The target, a DUF4406 domain-containing protein: MIKLDPTKMYYLSHPCTSMGTMAENKNHEQECADDILGSQEGVSYRSRPWKNKIKLVRPLTLIPECMPGYEAMKRCMLILASCDAIVMCGDWKQSEGCKMELQAAKANGLEVLYYEQVVKD

The starting nanobody: EVQLVESGGGLVQPGGSLRLSCAASGFTDDYAMWSWVRQAPGKGLEWIGRINSTGTTAYNPSLQSLVTISRDNSKNTLYLQMNSLRAEDTATYYCARLSFEDGKPKYYWGQGTTVTVSS

The two are predicted to dock like this:
């Protein structure tokens, strides 16, 4: 399991509408976020617990529901560029939005991580 | 209430240099990521670079030899130094801040400052 750095911001890339319903994808994205945080924050760093919290940036909670489109994607790309790393989650290989985010992350010098690398089995 | 205010834009000749500032107020978090983005007339948004809370920077590879991002935490101000300016650098320049507030990420955007590179 790769340990995440609490001083960095991690963009959580997960399908929104291209792989099932919006509600199903939001629920699965929430589960991915909970799994990541549970795996990473279970090794608590005690000196400043509030300051050691892993910073997951979750675009499905930052962008209005049912607003996927070129404008929503532009907003996501700017948010992504403001992060240190991307974490690929869900069936991302079959999501055009996730593939675009991965390409942008590489172009903007983000660290590329995958869900399986940052959660416990 | 939080604010990001860009300044320092204006008219500059090709080959010139310019320093933009972004003053932030109302933010309480220490872990913010600050970024510079620009939009040329009739074009899409273009990411310039970012600086994290520890001072580590990353830049758009096509711009990295021309730009430097810095921050002054005592003044809560972000800077963009641009050198060797060309007509294609004419754009509105925005600062952006990704902050964590109440355990939630929030993304803030300034109103922009316009740079015109012209003879």
């Amino acid at each position: 399991m790769i340990k995440l750095d609490p001083t960095k911001m991690y963009y959580l890339s997960h399908p929104c509408t291209s792989m099932g319903t919006m509600a199903e994808n939001k629920n699965h994205e929430q589960e991915c976020a909970d799994d990541i945080l549970g795996s990473q924050e279970g090794v608590s760093y005690r000196s400043r617990p509030w300051k050691n919290k892993i910073k997951l940036v979750r675009p499905l909670t930052l962008i209005p529901e049912c607003m996927p489109g070129y404008e929503a994607m532009k907003r996501c790309m700017l948010i992504l560029a403001s992060c240190d790393a991307i974490v690929m989650c869900g069936d991302w290989k079959q999501s055009e939005g996730c593939k675009m985010e991965l390409q942008a992350a590489k172009a903007n010098g983000l660290e590329v991580l995958y869900y399986e690398q940052v959660v416990k089995d | 209430e939080v604010q990001l205010v860009e300044s320092g834009g204006g008219l500059v000749q090709p080959g010139g240099s310019l320093r933009l500032s972004c003053a932030a107020s109302g933010f309480t978090d220490d872990y913010a990521m600050w970024s510079w983005v620009r939009q040329a007339p009739g074009k899409g948004l273009e990411w310039i670079g970012r600086i994290n809370s520890t001072g580590t920077t990353a830049y758009n590879p096509s711009l990295q030899s021309l730009v430097t991002i810095s921050r002054d935490n005592s003044k809560n101000t972000l800077y963009l130094q641009m050198n060797s300016l060309r007509a294609e650098d004419t754009a509105t320049y925005y600062c952006a801040r990704l902050s964590f507030e109440d355990g939630k990420p929030k993304y803030y955007w300034g109103q922009g400052t316009t740079v015109t590179v012209s003879s």

The site combined a helical patch of the target around Leu78, Ile79 and Ser82, a strand from Lys55 to Val57, and loops carrying Met9 and Asp84. The nanobody's framework covered target Leu78, CDR2 met the end of that helix, and CDR3 lay against the strand. Residues are numbered sequentially along each chain, not by an antibody scheme. All structures and outcomes here were computed, not measured.

The first design made F100Y in CDR3, where phenylalanine rested on target Met9, Lys55, Leu56 and Val57. Predicted binding was about the same, so the start remained the running best. Tyrosine added a hydrogen bond to the backbone of target Leu56 but left Met9 and Val57, perhaps an even trade.

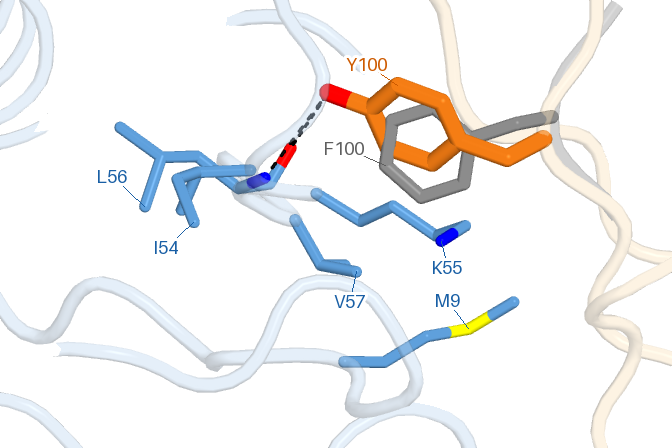
F100Y beside target Met9 and Ile54 to Val57, with the old side chain gray, the new one orange and target residues blue. Only one of the repeated predictions is pictured each time, with dashes for its possible hydrogen bonds; the text follows the consensus of the predictions, so the two can differ.

A32V + L98T changed a CDR1 alanine that grazed target Met9 and a CDR3 leucine lying against target Met9, Val57 and Ser82. This design was predicted to bind far worse. It could not be placed reliably, so crowding by valine and lost hydrophobic contact with threonine are only possibilities.

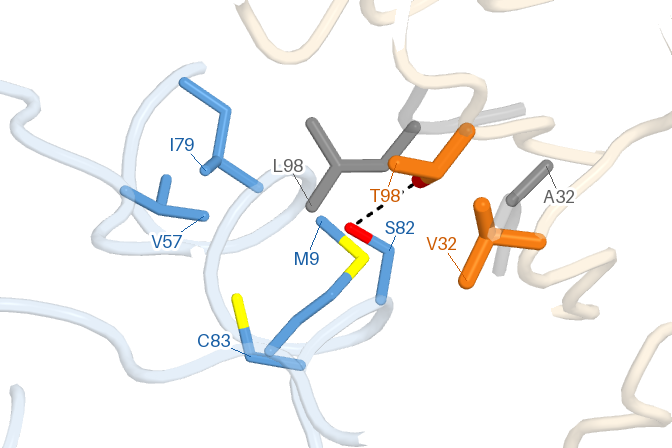
A32V + L98T with target Met9, Val57 and Ser82.

A58K replaced a CDR2 alanine that had no lasting contact with the target. The result was expected to be a stronger binder and became the running best. Lys58 hydrogen-bonded to the backbone of target Ala81 and Cys83, and the pose shifted, giving binder Trp47 a hydrogen bond to target Ser82. Carbonyls exposed at the end of a helix probably suited the long, positive side chain.

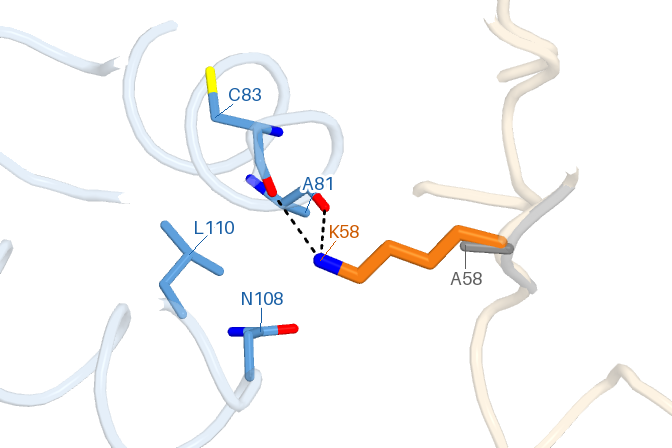
A58K near target Ala81, Cys83 and Asn108, with the old binder laid onto the new pose.

A32L + K58Q exchanged that backbone-bonding lysine along with the alanine, which now touched target Met9. Predicted binding was far worse, with no dependable pose. Glutamine lacks lysine's charge, and leucine may have been too bulky, but the effects could not be separated.

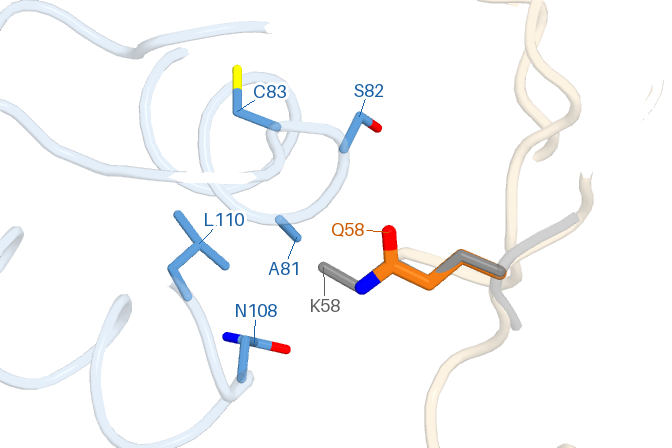
K58Q with target Ala81, Cys83 and Asn108.

In CDR1, S35N altered a serine hydrogen-bonded to target Ser82. The design was predicted to bind about as well as the running best and was not kept. Asn35 only brushed that residue and binder Trp47 lost its hydrogen bond to it, while a contact between binder Tyr31 and target Lys55 may have compensated.

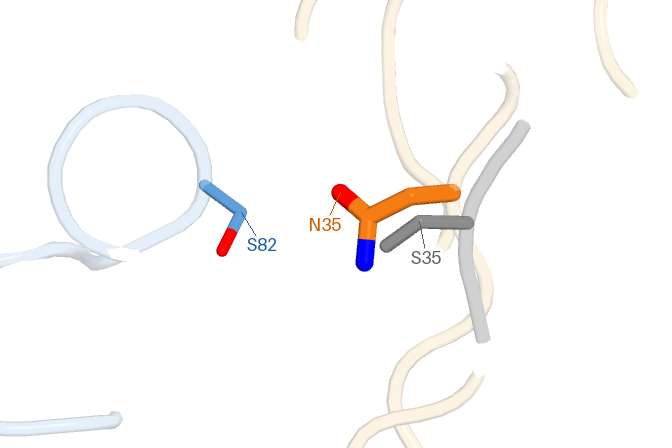
S35N beside target Ser82.

A32I + K58S returned to the alanine on target Met9 and the lysine bonded to target Ala81 and Cys83. It was expected to be a much weaker binder, and no reliable complex emerged. Every enlargement of Ala32 had fared this way, suggesting tight space, although each came with a second substitution.

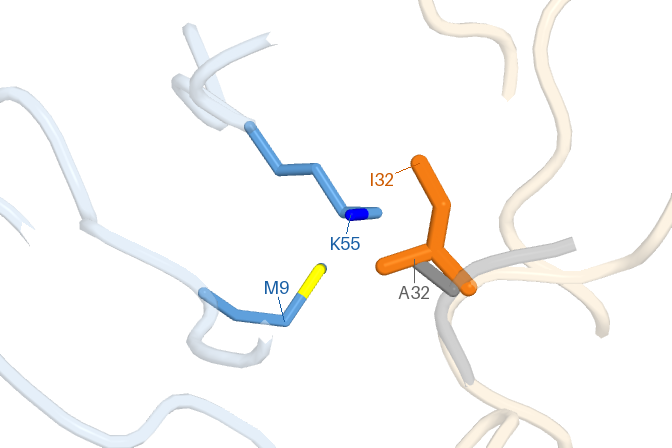
A32I near target Met9 and Lys55, with the variant laid onto the earlier pose.

F100Y + P105I changed two CDR3 residues, the phenylalanine on target Met9, Lys55 and Leu56 and the proline on target Leu62. The pair was predicted to bind better, and both were carried forward. Ile105 lay along target Lys55, Leu56 and Val57, while Tyr100 met target Lys53 and Lys55. Isoleucine plausibly gave the strand more hydrophobic cover. F100Y alone had been neutral, but that was before the pose shifted, so it may have contributed here.

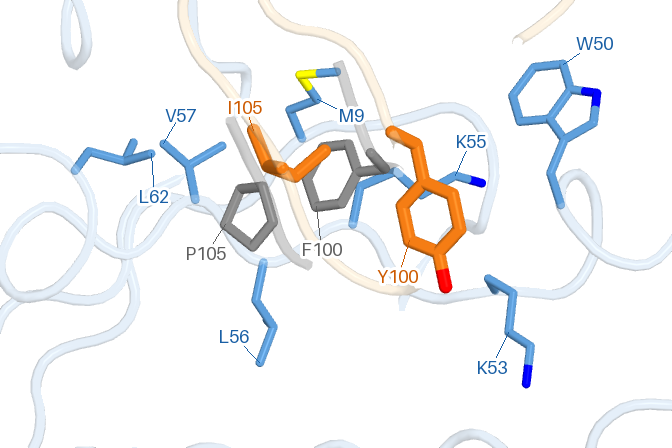
F100Y + P105I with target Lys53, Lys55, Leu56, Val57 and Leu62.

Next came D30P + T54S + Y100N. Binder Asp30 had no steady partner, Thr54 touched target Thr7, and Tyr100 leaned on target Lys53 and Lys55. The design was predicted to bind worse. Pro30 reached target Trp50, but Ser54 and Asn100 both lost touch with the target, probably outweighing the gains.

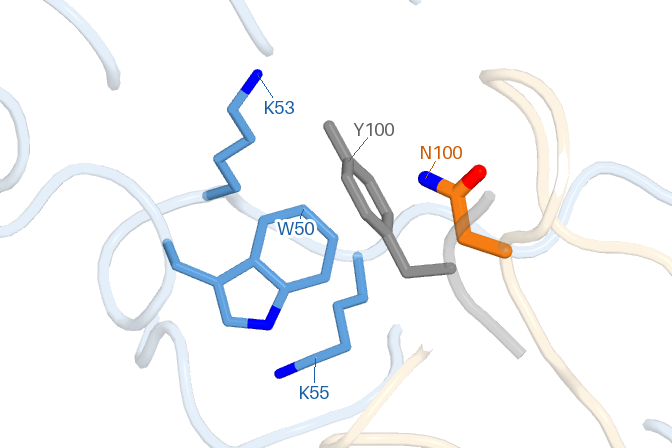
Y100N with target Trp50, Lys53 and Lys55.

R50S replaced a CDR2 arginine that formed a salt bridge with target Asp84 and a hydrogen bond to the backbone of target Ser82. This substitution alone was expected to make a far weaker binder. Serine still touched target Ser82 but made neither polar interaction, suggesting that arginine's reach and charge mattered.

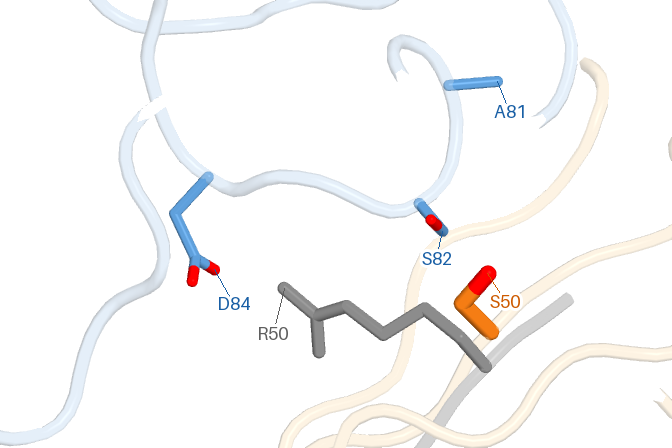
R50S beside target Ala81, Ser82 and Asp84.

R50G + L98F + K106Q changed the same arginine, the leucine on target Met9 and Val57, and a CDR3 lysine that skimmed target Leu62. It was predicted to bind much worse. In a shifted pose, Phe98 met target Met9, Ile79 and Ser82, but Gly50 and Gln106 had no stable partners and binder Trp47 left target Ser82. Losing the arginine could have been enough to explain this.

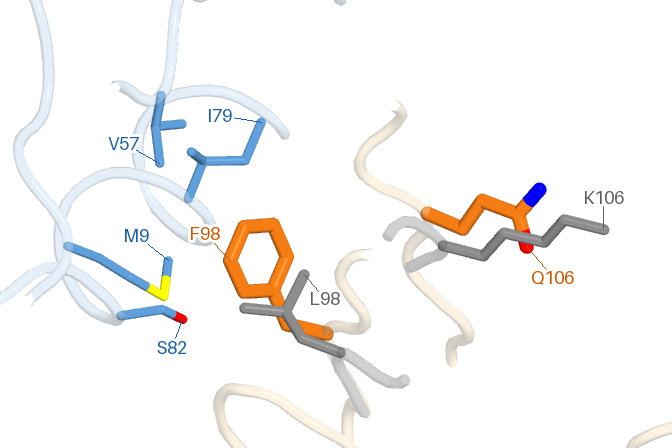
L98F + K106Q with target Met9, Ile79 and Ser82, with the old binder laid onto the new pose.

In S35R + I105V, the serine had been at the edge of contact with target Ser82, and the isoleucine had covered target Lys55 to Val57. A far weaker binder was predicted, without a trustworthy pose. Arginine may not have fitted in the serine's space, and valine offered the strand less surface.

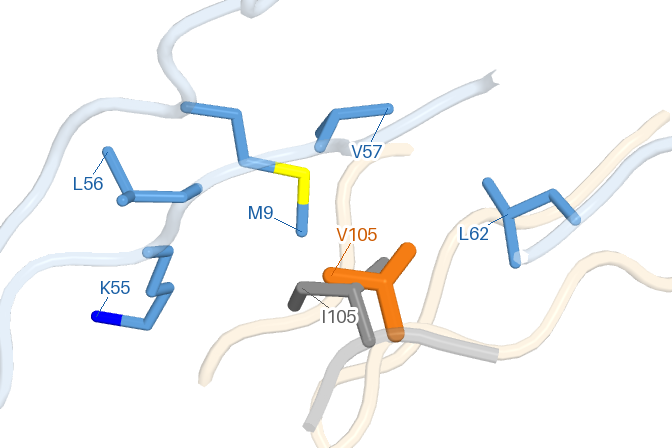
I105V with target Lys55, Leu56 and Val57.

R50F + L98M swapped the arginine paired with target Asp84 and the leucine against target Met9 and Val57. The design was predicted to bind far worse. Its placement was uncertain, but phenylalanine cannot form the salt bridge, which was a likely cost.

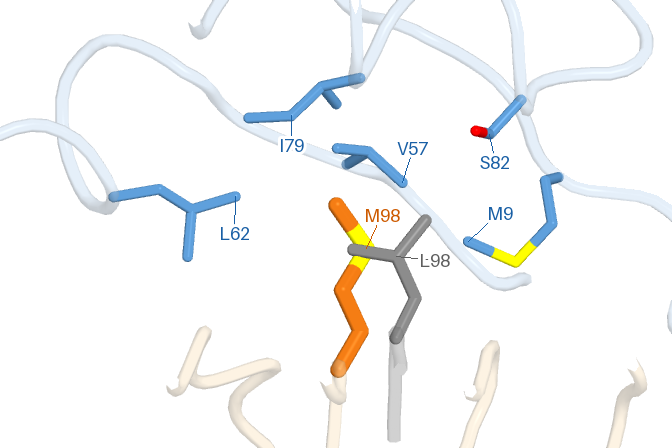
L98M near target Met9, Val57 and Ile79.

M33F + W34M + D102M changed a CDR1 methionine on target Met9 and Ser82, plus two residues without steady target contacts. It was expected to be a stronger binder and became the running best. Phe33 sat against target Met9 and Asp84, and binder Tyr31 gained hydrogen bonds to the backbone of target Thr7 and Lys8. Neither new methionine engaged the target. The ring may have helped seat CDR1, although indirect effects of the other substitutions remain possible.

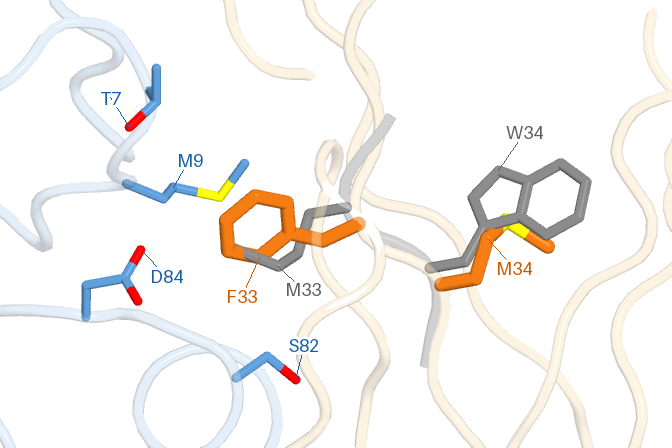
M33F + W34M with target Thr7, Met9, Ser82 and Asp84.

R50L + L98W + Y100W replaced the arginine bridging to target Asp84, the leucine now on target Met9 and Ile79, and the tyrosine on target Trp50, Lys53 and Lys55. Predicted binding was much worse, and no convincing pose was found. Two bulky rings may have compounded the loss of the salt bridge.

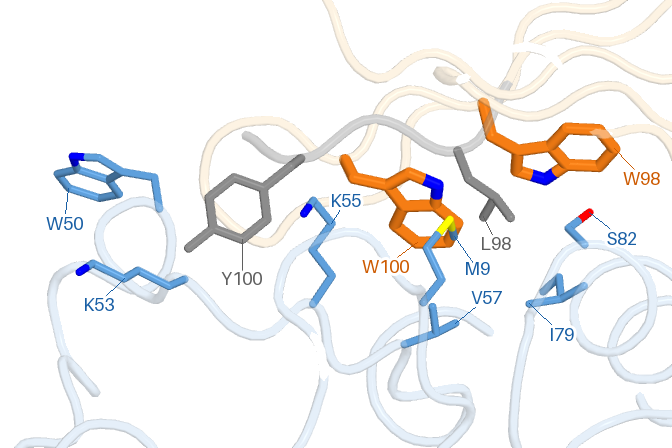
L98W + Y100W among target Met9, Trp50, Lys55 and Ile79.

L98D changed only the leucine touching target Met9 and Ile79. The design was expected to be a far weaker binder. It had no reliable pose, probably because burying a carboxylate against hydrophobic side chains is costly.

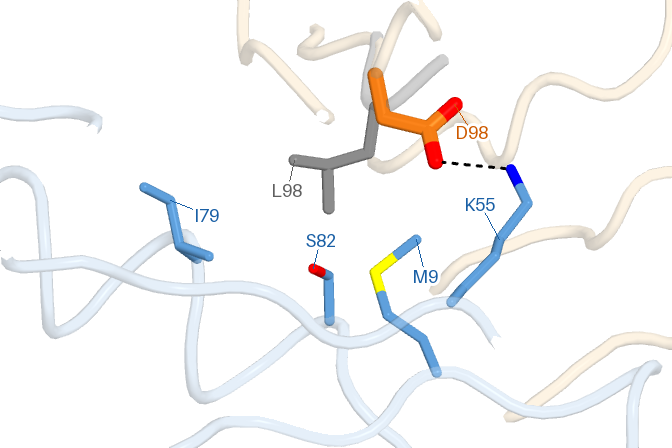
L98D with target Met9, Ile79 and Ser82.

F33I + I105L altered the ring on target Met9 and Asp84 and the isoleucine on target Val57. This pair was predicted to bind far worse. Leu105 kept target Val57 and added Leu62, but Ile33 held only target Met9, and binder Tyr31 lost its hold on target Thr7. The losses pointed toward a loosened CDR1, though neither substitution was tried alone.

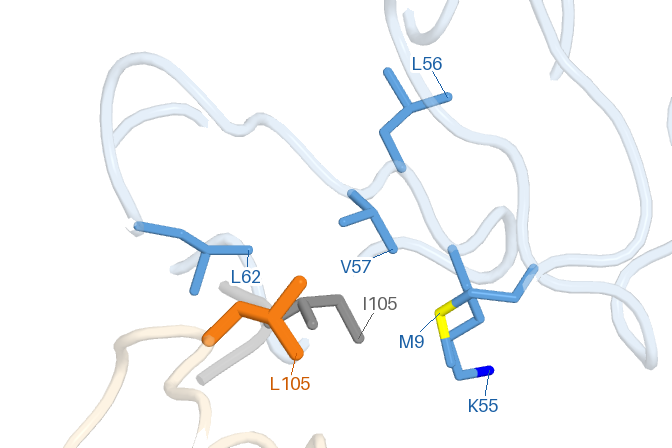
I105L beside target Val57 and Leu62.

K58A + Y100F + Y107L changed the lysine bonded to the backbone of target Ala81, Cys83 and Asn108, the tyrosine on target Trp50, Lys53 and Lys55, and another CDR3 tyrosine on target Ile79. It was expected to be a much weaker binder. With no dependable pose, the missing lysine hydrogen bonds were a plausible but partial explanation, since the start had also carried Ala58.

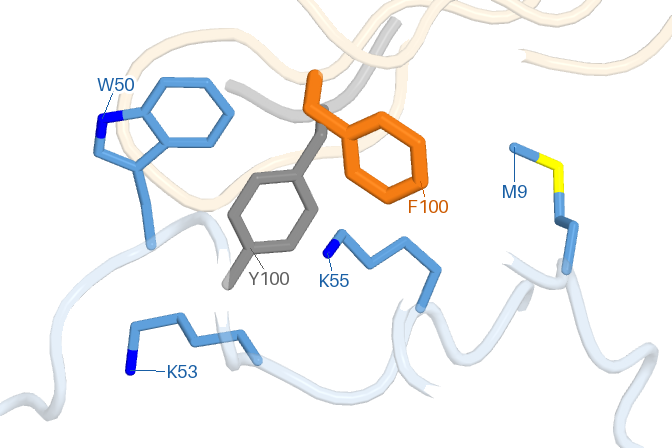
Y100F with target Trp50, Lys53 and Lys55.

L98R put arginine in place of the leucine against target Met9 and Ile79. It was predicted to bind far worse and could not be positioned with confidence. Together with L98D, this suggested that the patch tolerated neither charge.

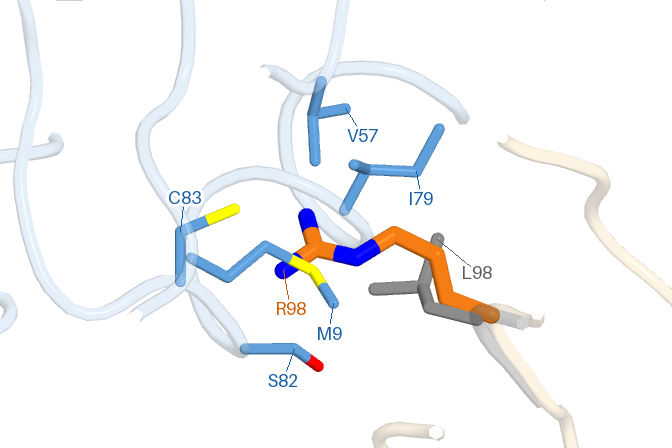
L98R near target Met9, Val57 and Ile79, with the variant laid onto the earlier pose.

Y100F + Y107D exchanged the tyrosine on target Trp50, Lys53 and Lys55 and the one on target Ile79. The prediction was for much worse binding. Asp107 formed a salt bridge with target Arg75, but Phe100 retained only target Lys55, and binder Tyr31 parted from target Thr7. The new charge pair apparently could not repay the lost packing.

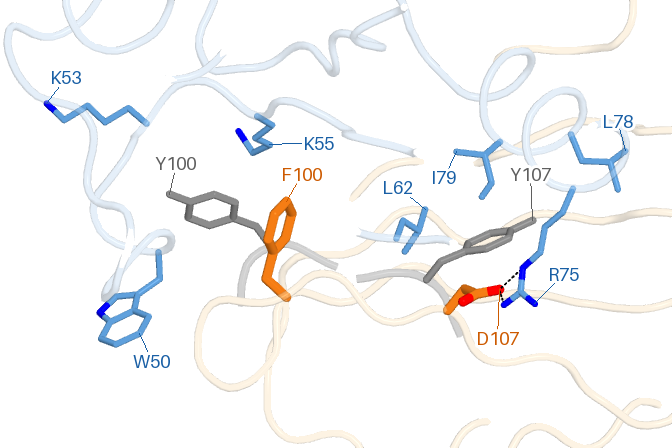
Y100F + Y107D with target Trp50, Lys55, Arg75 and Ile79.

The best design overall carried M33F + W34M + A58K + F100Y + D102M + P105I. It was predicted to bind far better than the start, with a confidently modelled interface.

Its sequence: EVQLVESGGGLVQPGGSLRLSCAASGFTDDYAFMSWVRQAPGKGLEWIGRINSTGTTKYNPSLQSLVTISRDNSKNTLYLQMNSLRAEDTATYYCARLSYEMGKIKYYWGQGTTVTVSS

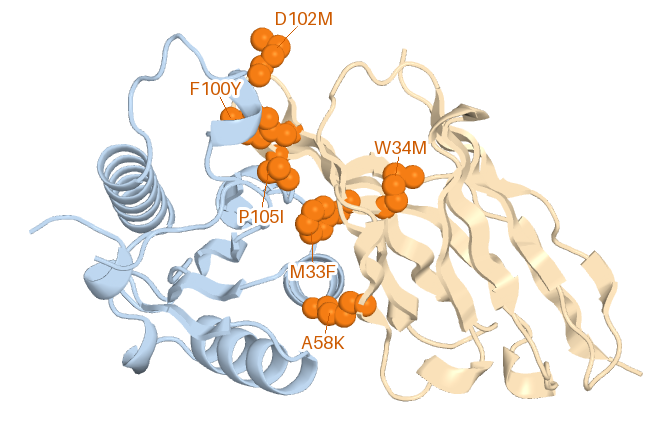
The final complex, with the target pale blue, the binder pale orange and side chains that differ from the start as orange spheres.

Against this target, the predictions favored long, positive side chains in CDR2: Arg50 to pair with target Asp84, and Lys58 to reach the backbone of target Ala81, Cys83 and Asn108. In CDR3 they favored a medium-sized hydrophobic residue, Leu98, on target Met9 and Ile79. These positions had the clearest support from single substitutions.

Evidence from combined substitutions favored Ile105 on target Val57 and aromatic residues nearby: Phe33 on target Met9, Tyr100 against target Trp50, Lys53 and Lys55, and Tyr107 on target Ile79. Binder Tyr31 held the target's Thr7 loop, while framework Val37, Leu45, Trp47 and Trp109 covered the helix, though none of these was varied. The predictions argued against removing the binder's Arg50 or putting a charge at position 98 and, less certainly, against enlarging Ala32, placing arginine at position 35 or trading aromatic packing for small polar side chains.